User: The target is a GCN5-related N-acetyltransferase from Alphaproteobacteria.

Target sequence: MNIRPATESDLPQILDIHNDAIRRLDAIWSEAEETLADRKAWLDDRNANGFTVLVAEEDGRILGHGSYGTYRSRSGYRKTVEHSIYLRDEAQGRGVGSALMEALIDDAKAKGFHLMVGVIDSKNEGSIRFHARHGFEMLGVLPQSGFKHGRWLDQVNMYLILNDDPAPPRGW

Starting minibinder: MRVRYSDAFLRYLWQGLKANGAVDMSEEEFIRLANSRRGKRAFSRLRREAGRLNQNEFYRAAARLLSR

Folding the sequences together gives this model.
Amino acid sequence: MNIRPATESDLPQILDIHNDAIRRLDAIWSEAEETLADRKAWLDDRNANGFTVLVAEEDGRILGHGSYGTYRSRSGYRKTVEHSIYLRDEAQGRGVGSALMEALIDDAKAKGFHLMVGVIDSKNEGSIRFHARHGFEMLGVLPQSGFKHGRWLDQVNMYLILNDDPAPPRGW
Amino acid sequence: MRVRYSDAFLRYLWQGLKANGAVDMSEEEFIRLANSRRGKRAFSRLRREAGRLNQNEFYRAAARLLSR
């Protein structure tokens, strides 16, 4: 299993994983499935902004992908990123999620980001524990912040401080 | 040194640098360099310079700081 940056040729499998999450999971709070063009635009935007998109690959099969990007658009937030990780069902329990998470954290550290935010459906106790194992701390619960499939959804917010800088760098 | 990077991250960084002709060393040599005192100082400087770099600019900055 190889952790590497995504390329355009990975997009059909990334799209497959992403749209499956839209259909089956409460993790993506969108009703509309995406197109290949949507995923290409997303990848291009991430690369242009210096964010990374990673895949976990095994023998040409994408087992999962992860990325981080803008937390909030206003410039004072530019040192804060929000991440996401999606896996195929077959990749569960194989350490794929941990490998993606470790690499995303390190990539963000190497690029000088200060804070990483994870946003998790409150019912997903496994994901909450997973984030805690990687050093994320509980920020709190934002109740009924979204909805899908006719139900209000509560958002758990968790965060990881990526460095111990006492102040932001000048000129950012 | 303040930060240790995972082997997974260092491997794909090395792959990108090697593909662009920016380093001429093995993966194992690169990981040792990255974890050395010199390598850790280079990453600390890279982190401070990384600012608003796109991916290509980031790879070029990493090449300057790690392959010299």

All structures and outcomes here are computed predictions, not measurements.

I need a binder at least as good as the starting design. Does R2K clear that bar?

Reply: Yes, it is predicted to match it. Binder position 2 lies in a loop, and neither arginine nor lysine keeps a lasting contact with the target. The starting design remains the incumbent, the design on which each variant is built until something beats it.

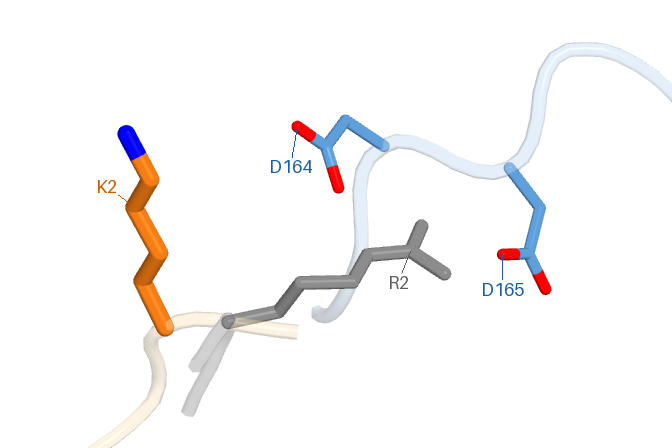
R2K is shown near target D164 and D165, with the old side chain gray, the new one orange and target residues blue. Only one of the repeated predictions is pictured each time, with dashes for its possible hydrogen bonds; the text counts only contacts that most of the models share.

User: Is the binder improved by S6Y/R48Y?

Reply: It appears not; predicted binding is about the same. Binder loop residue S6 hydrogen-bonds to target D106 through its backbone and side chain, and tyrosine gives up those bonds. Binder Y5 also leaves target D106 and A110, while binder F43 comes against A110, which may compensate. Position 48, in the binder's third helix, has no stable target partner either way. Neither edit is kept.

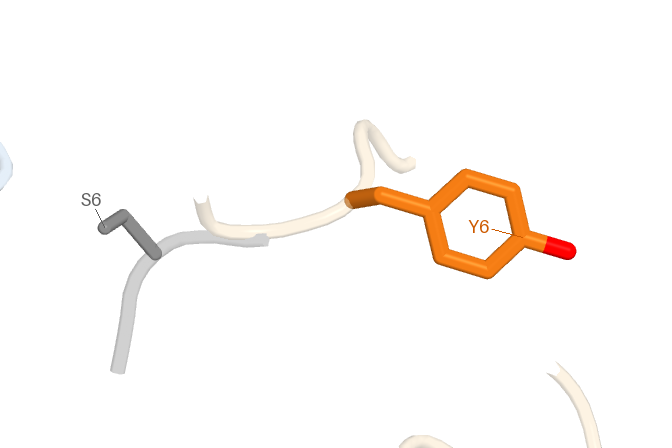
S6Y is shown with the old binder laid onto the new pose, and no target residue near enough to draw.

User: Would R2K/S6Y bind better or worse than the incumbent?

Reply: Worse, by prediction. The variant cannot be placed reliably on the target, so its contacts are unknown. Losing the bonds from binder S6 to target D106 may contribute, but each edit is tolerated in an earlier variant, and the contacts don't explain why this pairing suffers.

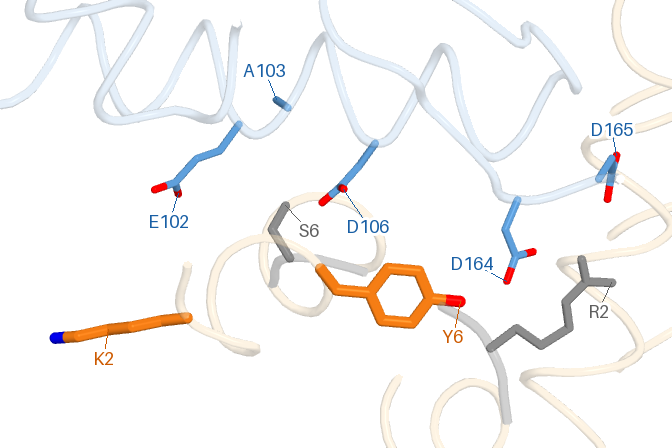
R2K/S6Y is laid onto the earlier design's pose beside target E102, A103, D106, D164 and D165.

User: Tell me if R2A compromises binding.

Reply: No, modelled binding is intact. Alanine removes the charge and most of the side chain, but binder R2 has no persistent target contact to lose. The incumbent stays.

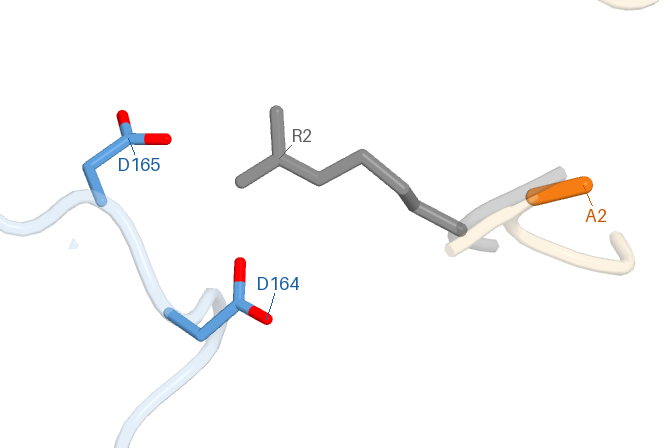
R2A is shown with target D164 and D165.

User: Does F58Y at least equal the incumbent?

Reply: Yes, it is predicted to match it, though it doesn't replace it. F58, in the binder's fourth helix, rests against target A110 and K111; tyrosine retains only K111. Elsewhere, binder Y12 gains contact with target I3 and A103, including a hydrogen bond to the A103 backbone, while binder Y5 loses target D106. These shifts may cancel out.

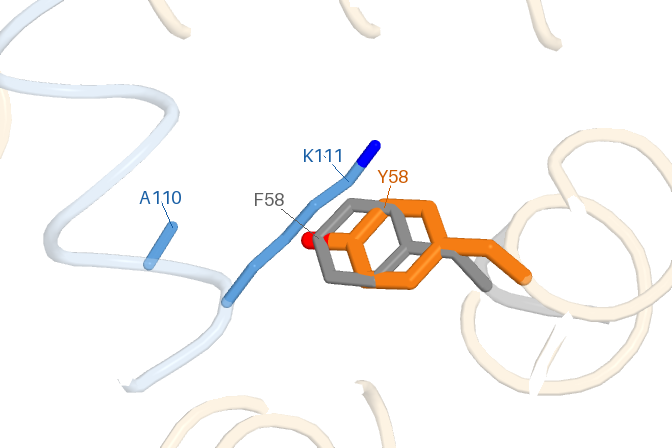
F58Y is shown with target A110 and K111.

User: Is the binder improved by R2E?

Reply: It appears not; the prediction hardly changes. Glutamate finds no regular partner on the target either. With positive, neutral and negative residues faring alike, charge at binder position 2 seems unimportant, and R2 stays.

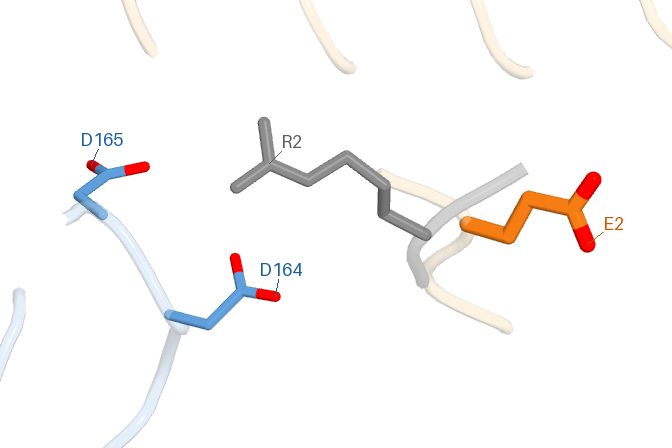
R2E is shown with target D164 and D165.

User: Would A8G/Q55Y bind better or worse than the incumbent?

Reply: It is expected to bind worse, and no dependable placement emerges. Q55, at the start of the binder's fourth helix, hydrogen-bonds to target T52 and K111 and to the backbones of N47 and F51. A bulky ring may not fit that polar network. A8, in the binder's first helix, only grazes target I3, but glycine could loosen the helix, so either edit may be responsible.

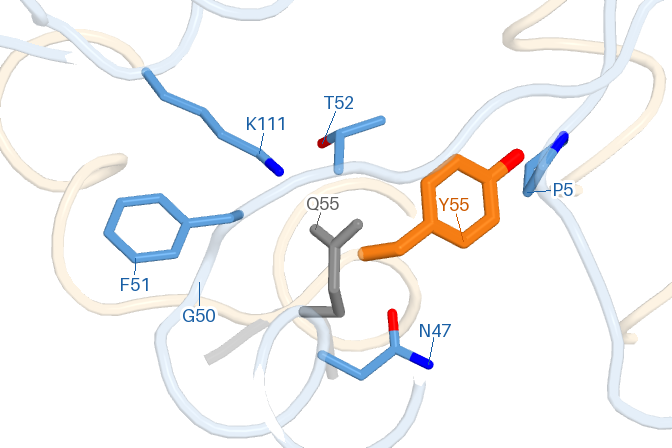
Q55Y is shown with target P5, N47, G50, F51, T52 and K111.

User: Tell me if Q55N/Y59W compromises binding.

Reply: It doesn't; it strengthens predicted binding, and this variant becomes the incumbent. Binder N55 preserves the bonds to target K111 and the N47 and F51 backbones. It trades the bond to target T52 for another to N47 and settles against G50, suggesting that the shorter amide suits this site. In the same helix, binder W59 only brushes target P5, as tyrosine does, while binder F58 loses target A110. The contacts change more at 55 than at 59, but neither edit can be credited alone.

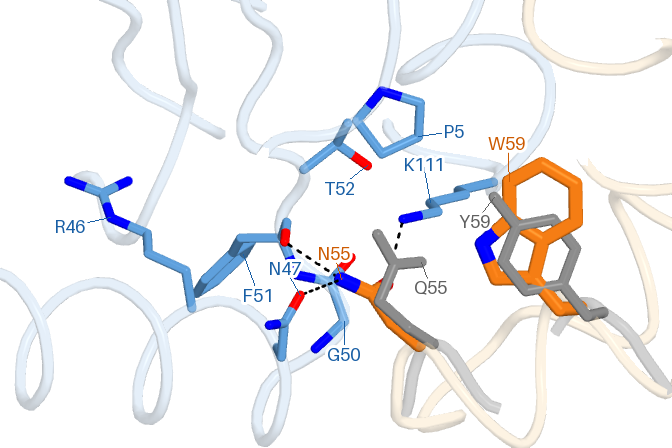
Q55N/Y59W is shown with target P5, R46, N47, G50, F51, T52 and K111.

User: I need something at least as good as this new incumbent. Does R47A/F58S qualify?

Reply: No, it is predicted to fall far short, with no trustworthy bound arrangement. R47, in the binder's third helix, forms a salt bridge with target D165 and lies against A110 and G112, while binder F58 leans on target K111. The small replacements remove both a positive charge and an aromatic surface, and either loss could matter.

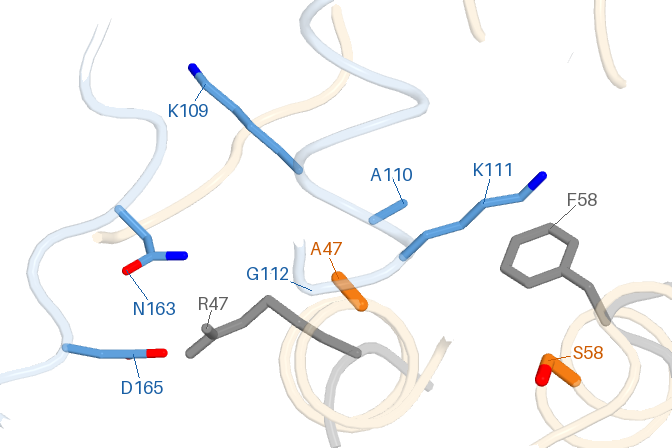
R47A/F58S is laid onto the earlier design's pose beside target K109, A110, K111, G112, N163 and D165.

User: Is the binder improved by Q15N?

Reply: It appears not; computed binding worsens sharply. In the incumbent, Q15 reaches from the first helix to hydrogen-bond with target N2. Asparagine offers the same amide on a shorter stem and may fail to reach in this setting, though the variant's placement is too uncertain to confirm that.

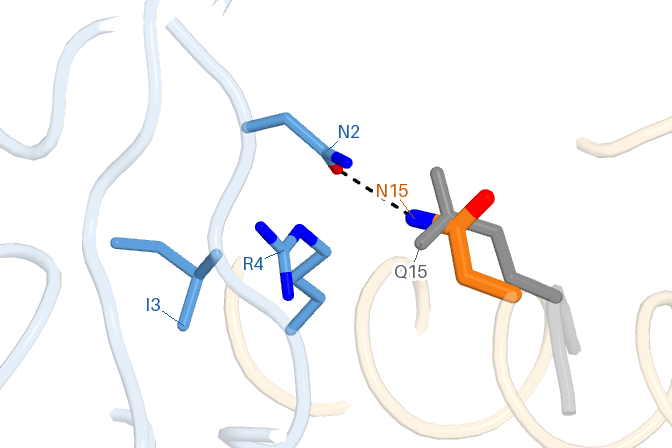
Q15N is shown with target N2, I3 and R4.

User: Would Y5L/L53F bind better or worse than the incumbent?

Reply: Far worse, according to the prediction, which settles on no clear binding mode. Both positions lie in binder loops. Y5 covers target D106 and A110, and leucine may replace its flat ring poorly. Binder L53 only skims target N49 and G50, where phenylalanine adds bulk. The two effects can't be separated.

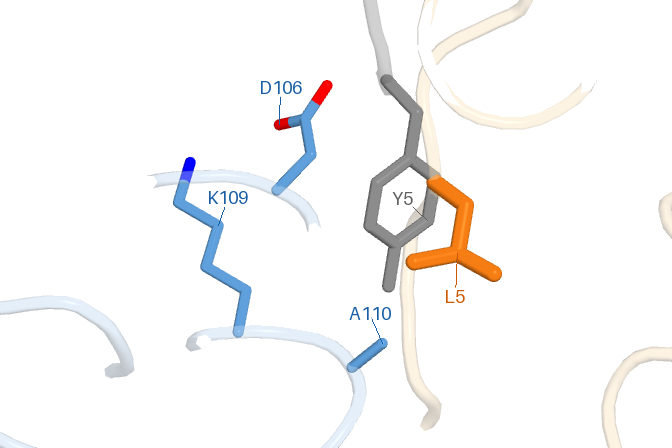
Y5L is shown with target D106, K109 and A110.

User: Tell me if G16A compromises binding.

Reply: It doesn't; modelled binding strengthens, and G16A joins Q55N/Y59W in the incumbent. Glycine here in the binder's first helix has no lasting target contact, whereas alanine lightly meets target P5. Binder Y12 also gains contact with target I3, binder Q15 bonds to the I3 backbone, and binder F58 regains target A110. Since alanine favors helices, the benefit may come from a steadier helix as well as from the methyl group's own contact.

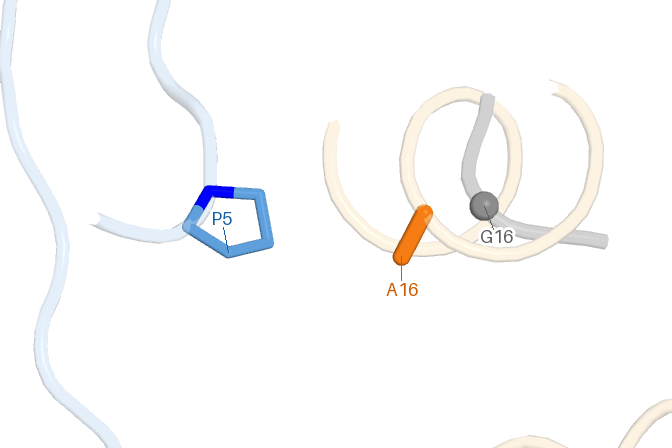
G16A is shown with target P5.

User: Does N54A meet the bar this incumbent sets?

Reply: No, its predicted binding falls short. This binder loop residue sits against target A48 as either asparagine or alanine, so the contacts don't explain the drop. Asparagine often caps the start of a helix, and it might do so for the binder's fourth.

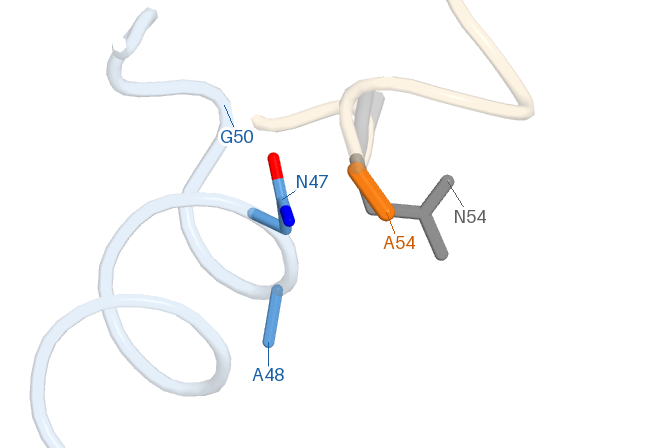
N54A is shown with target N47, A48 and G50.

User: Is the binder improved by S6F/R47N?

Reply: It appears not; predicted binding is much worse, and the binder has no well-defined seat. Phenylalanine lacks the hydroxyl that binder S6 offers target D106. Binder R47 contacts target N163 and pairs with D165, a salt bridge that neutral asparagine cannot form. As with R47A/F58S, removing the arginine accompanies a large loss, but a second edit again clouds the cause.

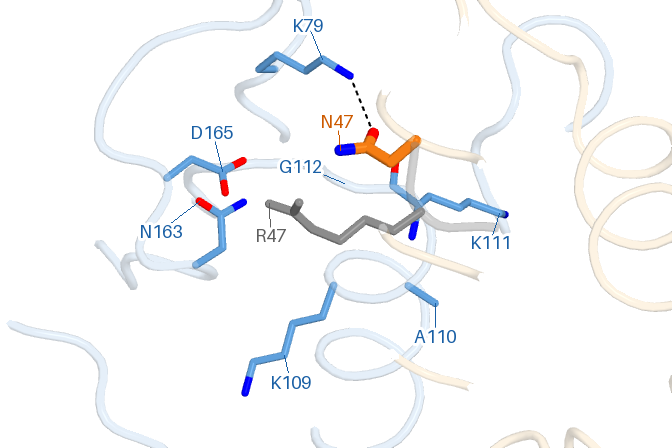
R47N is shown with target K79, K109, A110, K111, G112, N163 and D165.

User: Would Y12N/F58Q bind better or worse than the incumbent?

Reply: Worse, as modelled, and in a different orientation. Y12, in the binder's first helix, spans target I3, P5, L54 and D107 and hydrogen-bonds to D107; asparagine manages only a glancing touch on P5. Binder position 58 exchanges its contact with target A110 and K111 for a hydrogen bond to K109. The amides probably cannot replace the surface that the rings bury together.

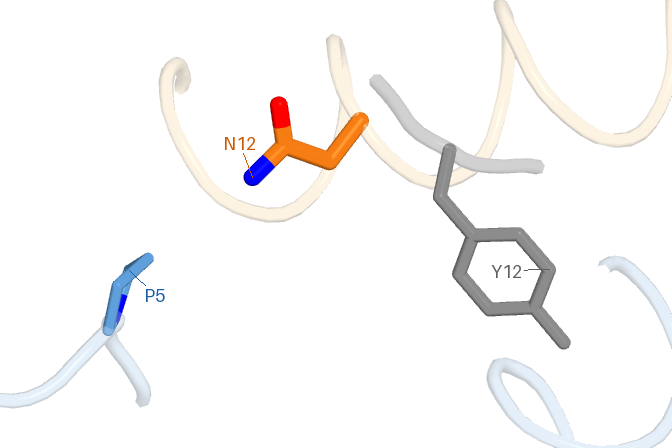
Y12N is shown near target P5, with the old binder laid onto the new pose.

User: Tell me if R11Q/Q15N compromises binding.

Reply: It doesn't; predicted binding is far stronger, and both edits enter the incumbent. In the binder's first helix, R11 has no stable target partner, but Q11 lies against target N2 and hydrogen-bonds to the I3 backbone. Binder N15 retains glutamine's bonds to target N2 and the I3 backbone and adds contact with R4. Binder Y12 gains a backbone-to-backbone bond with target I3 and touches R4 and T52.

Amides can both donate and accept hydrogen bonds, which plausibly suits this target strand. Yet Q15N alone, before G16A, is strongly unfavorable. The shorter side chain may therefore depend on Q11, A16 or both, and the gain can't be assigned to either new edit alone.

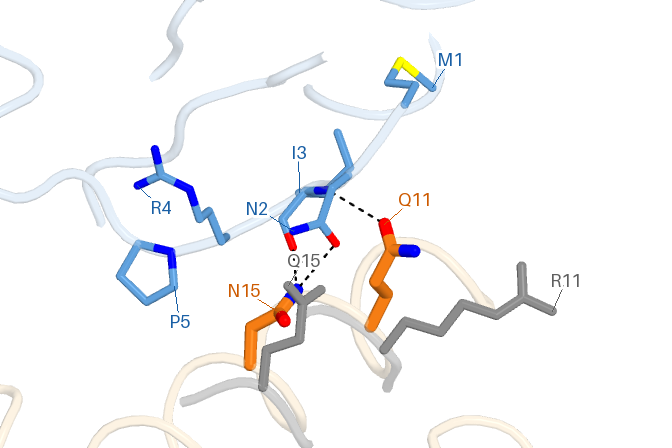
R11Q/Q15N is shown with target M1, N2, I3, R4 and P5.

User: I need to at least match that incumbent. Does N15Y/N55Y manage it?

Reply: No, it is expected to fall far short, and no convincing complex emerges. Binder N15 bonds to target N2 and I3, and binder N55 to target N47, F51 and K111. Large rings probably disrupt one or both of these close polar fits, consistent with the decline for A8G/Q55Y.

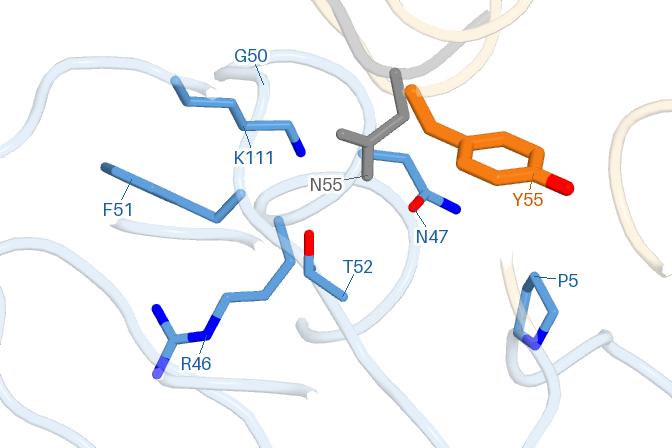
N55Y is shown with target P5, R46, N47, G50, F51, T52 and K111.

User: Is the binder improved by Y5N/F9R?

Reply: It appears not; computed binding worsens greatly, leaving the placement unresolved. F9, in the binder's first helix, lies across target A103, D106, D107 and A110, and binder Y5 shares D106 and A110. Although the aspartates might seem to invite arginine, the paired result suggests that this target helix prefers aromatic cover over its small alanines.

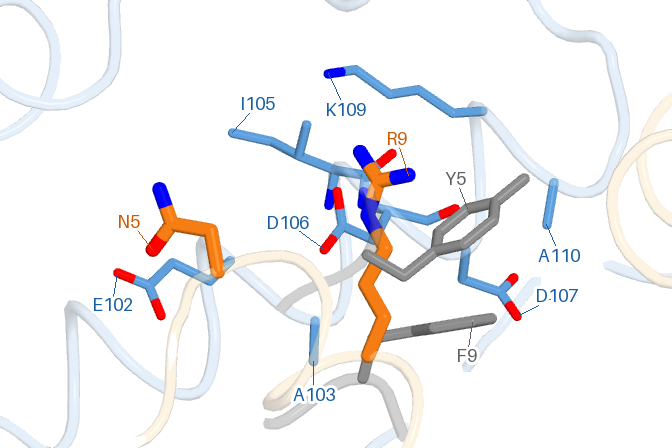
Y5N/F9R is laid onto the earlier design's pose beside target E102, A103, I105, D106, D107, K109 and A110.

User: Would F43L/W59Y bind better or worse than the incumbent?

Reply: Worse, by prediction, so neither edit is kept. Binder W59 now rests against target P5, which the smaller tyrosine scarcely reaches. Position 43, in the binder's third helix, has no sustained target contact with either side chain, yet binder R47 loses target G112. Reduced cover of P5 or a shift within the binder could account for the decline.

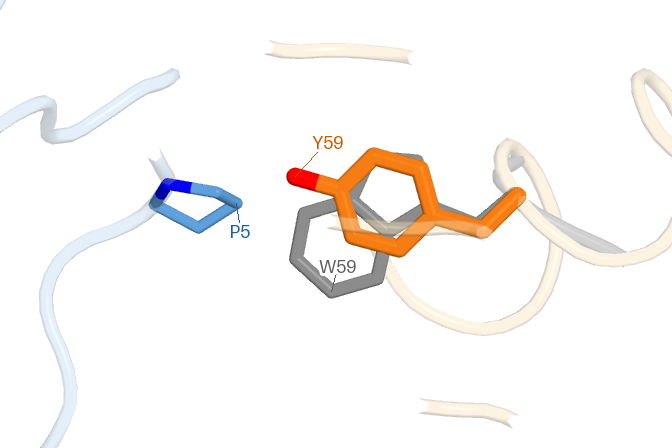
W59Y is shown with target P5.

User: Which design is best overall, and what does this target want from a binder?

Reply: The best carries R11Q/Q15N/G16A/Q55N/Y59W. It is predicted to bind far better than the start, with a confidently modelled interface.

Final sequence: MRVRYSDAFLQYLWNALKANGAVDMSEEEFIRLANSRRGKRAFSRLRREAGRLNNNEFWRAAARLLSR

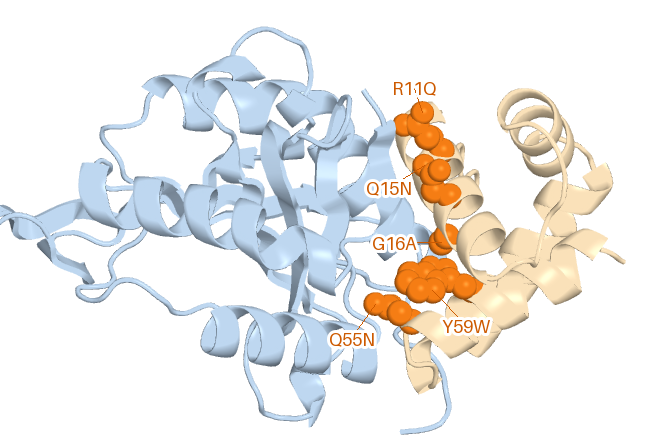
The whole final complex is shown with the target pale blue, the binder pale orange and side chains that differ from the start as orange spheres.

The predictions favor aromatic cover of the target helix, with binder Y5, F9 and F58 lying along target A103 to K111. Beside them, binder S6 hydrogen-bonds to target D106, and positively charged binder R47 pairs with target D165.

Along the target strand from N2 to P5, they favor the amides of binder Q11 and N15 together, the broad ring of Y12, helix-supporting alanine at 16 and tryptophan at 59. Near target N47 to F51, they favor compact asparagines at binder 54 and 55. Binder position 2 tolerates every replacement tried alone.

The predictions discourage trading the interface rings for small or polar residues, removing the charge of binder R47, placing tyrosine at 15 or 55 or alanine at 54, and shortening Q15 without its accompanying edits. Most of these preferences come from paired edits, so they are firmer for the combinations than for any single residue.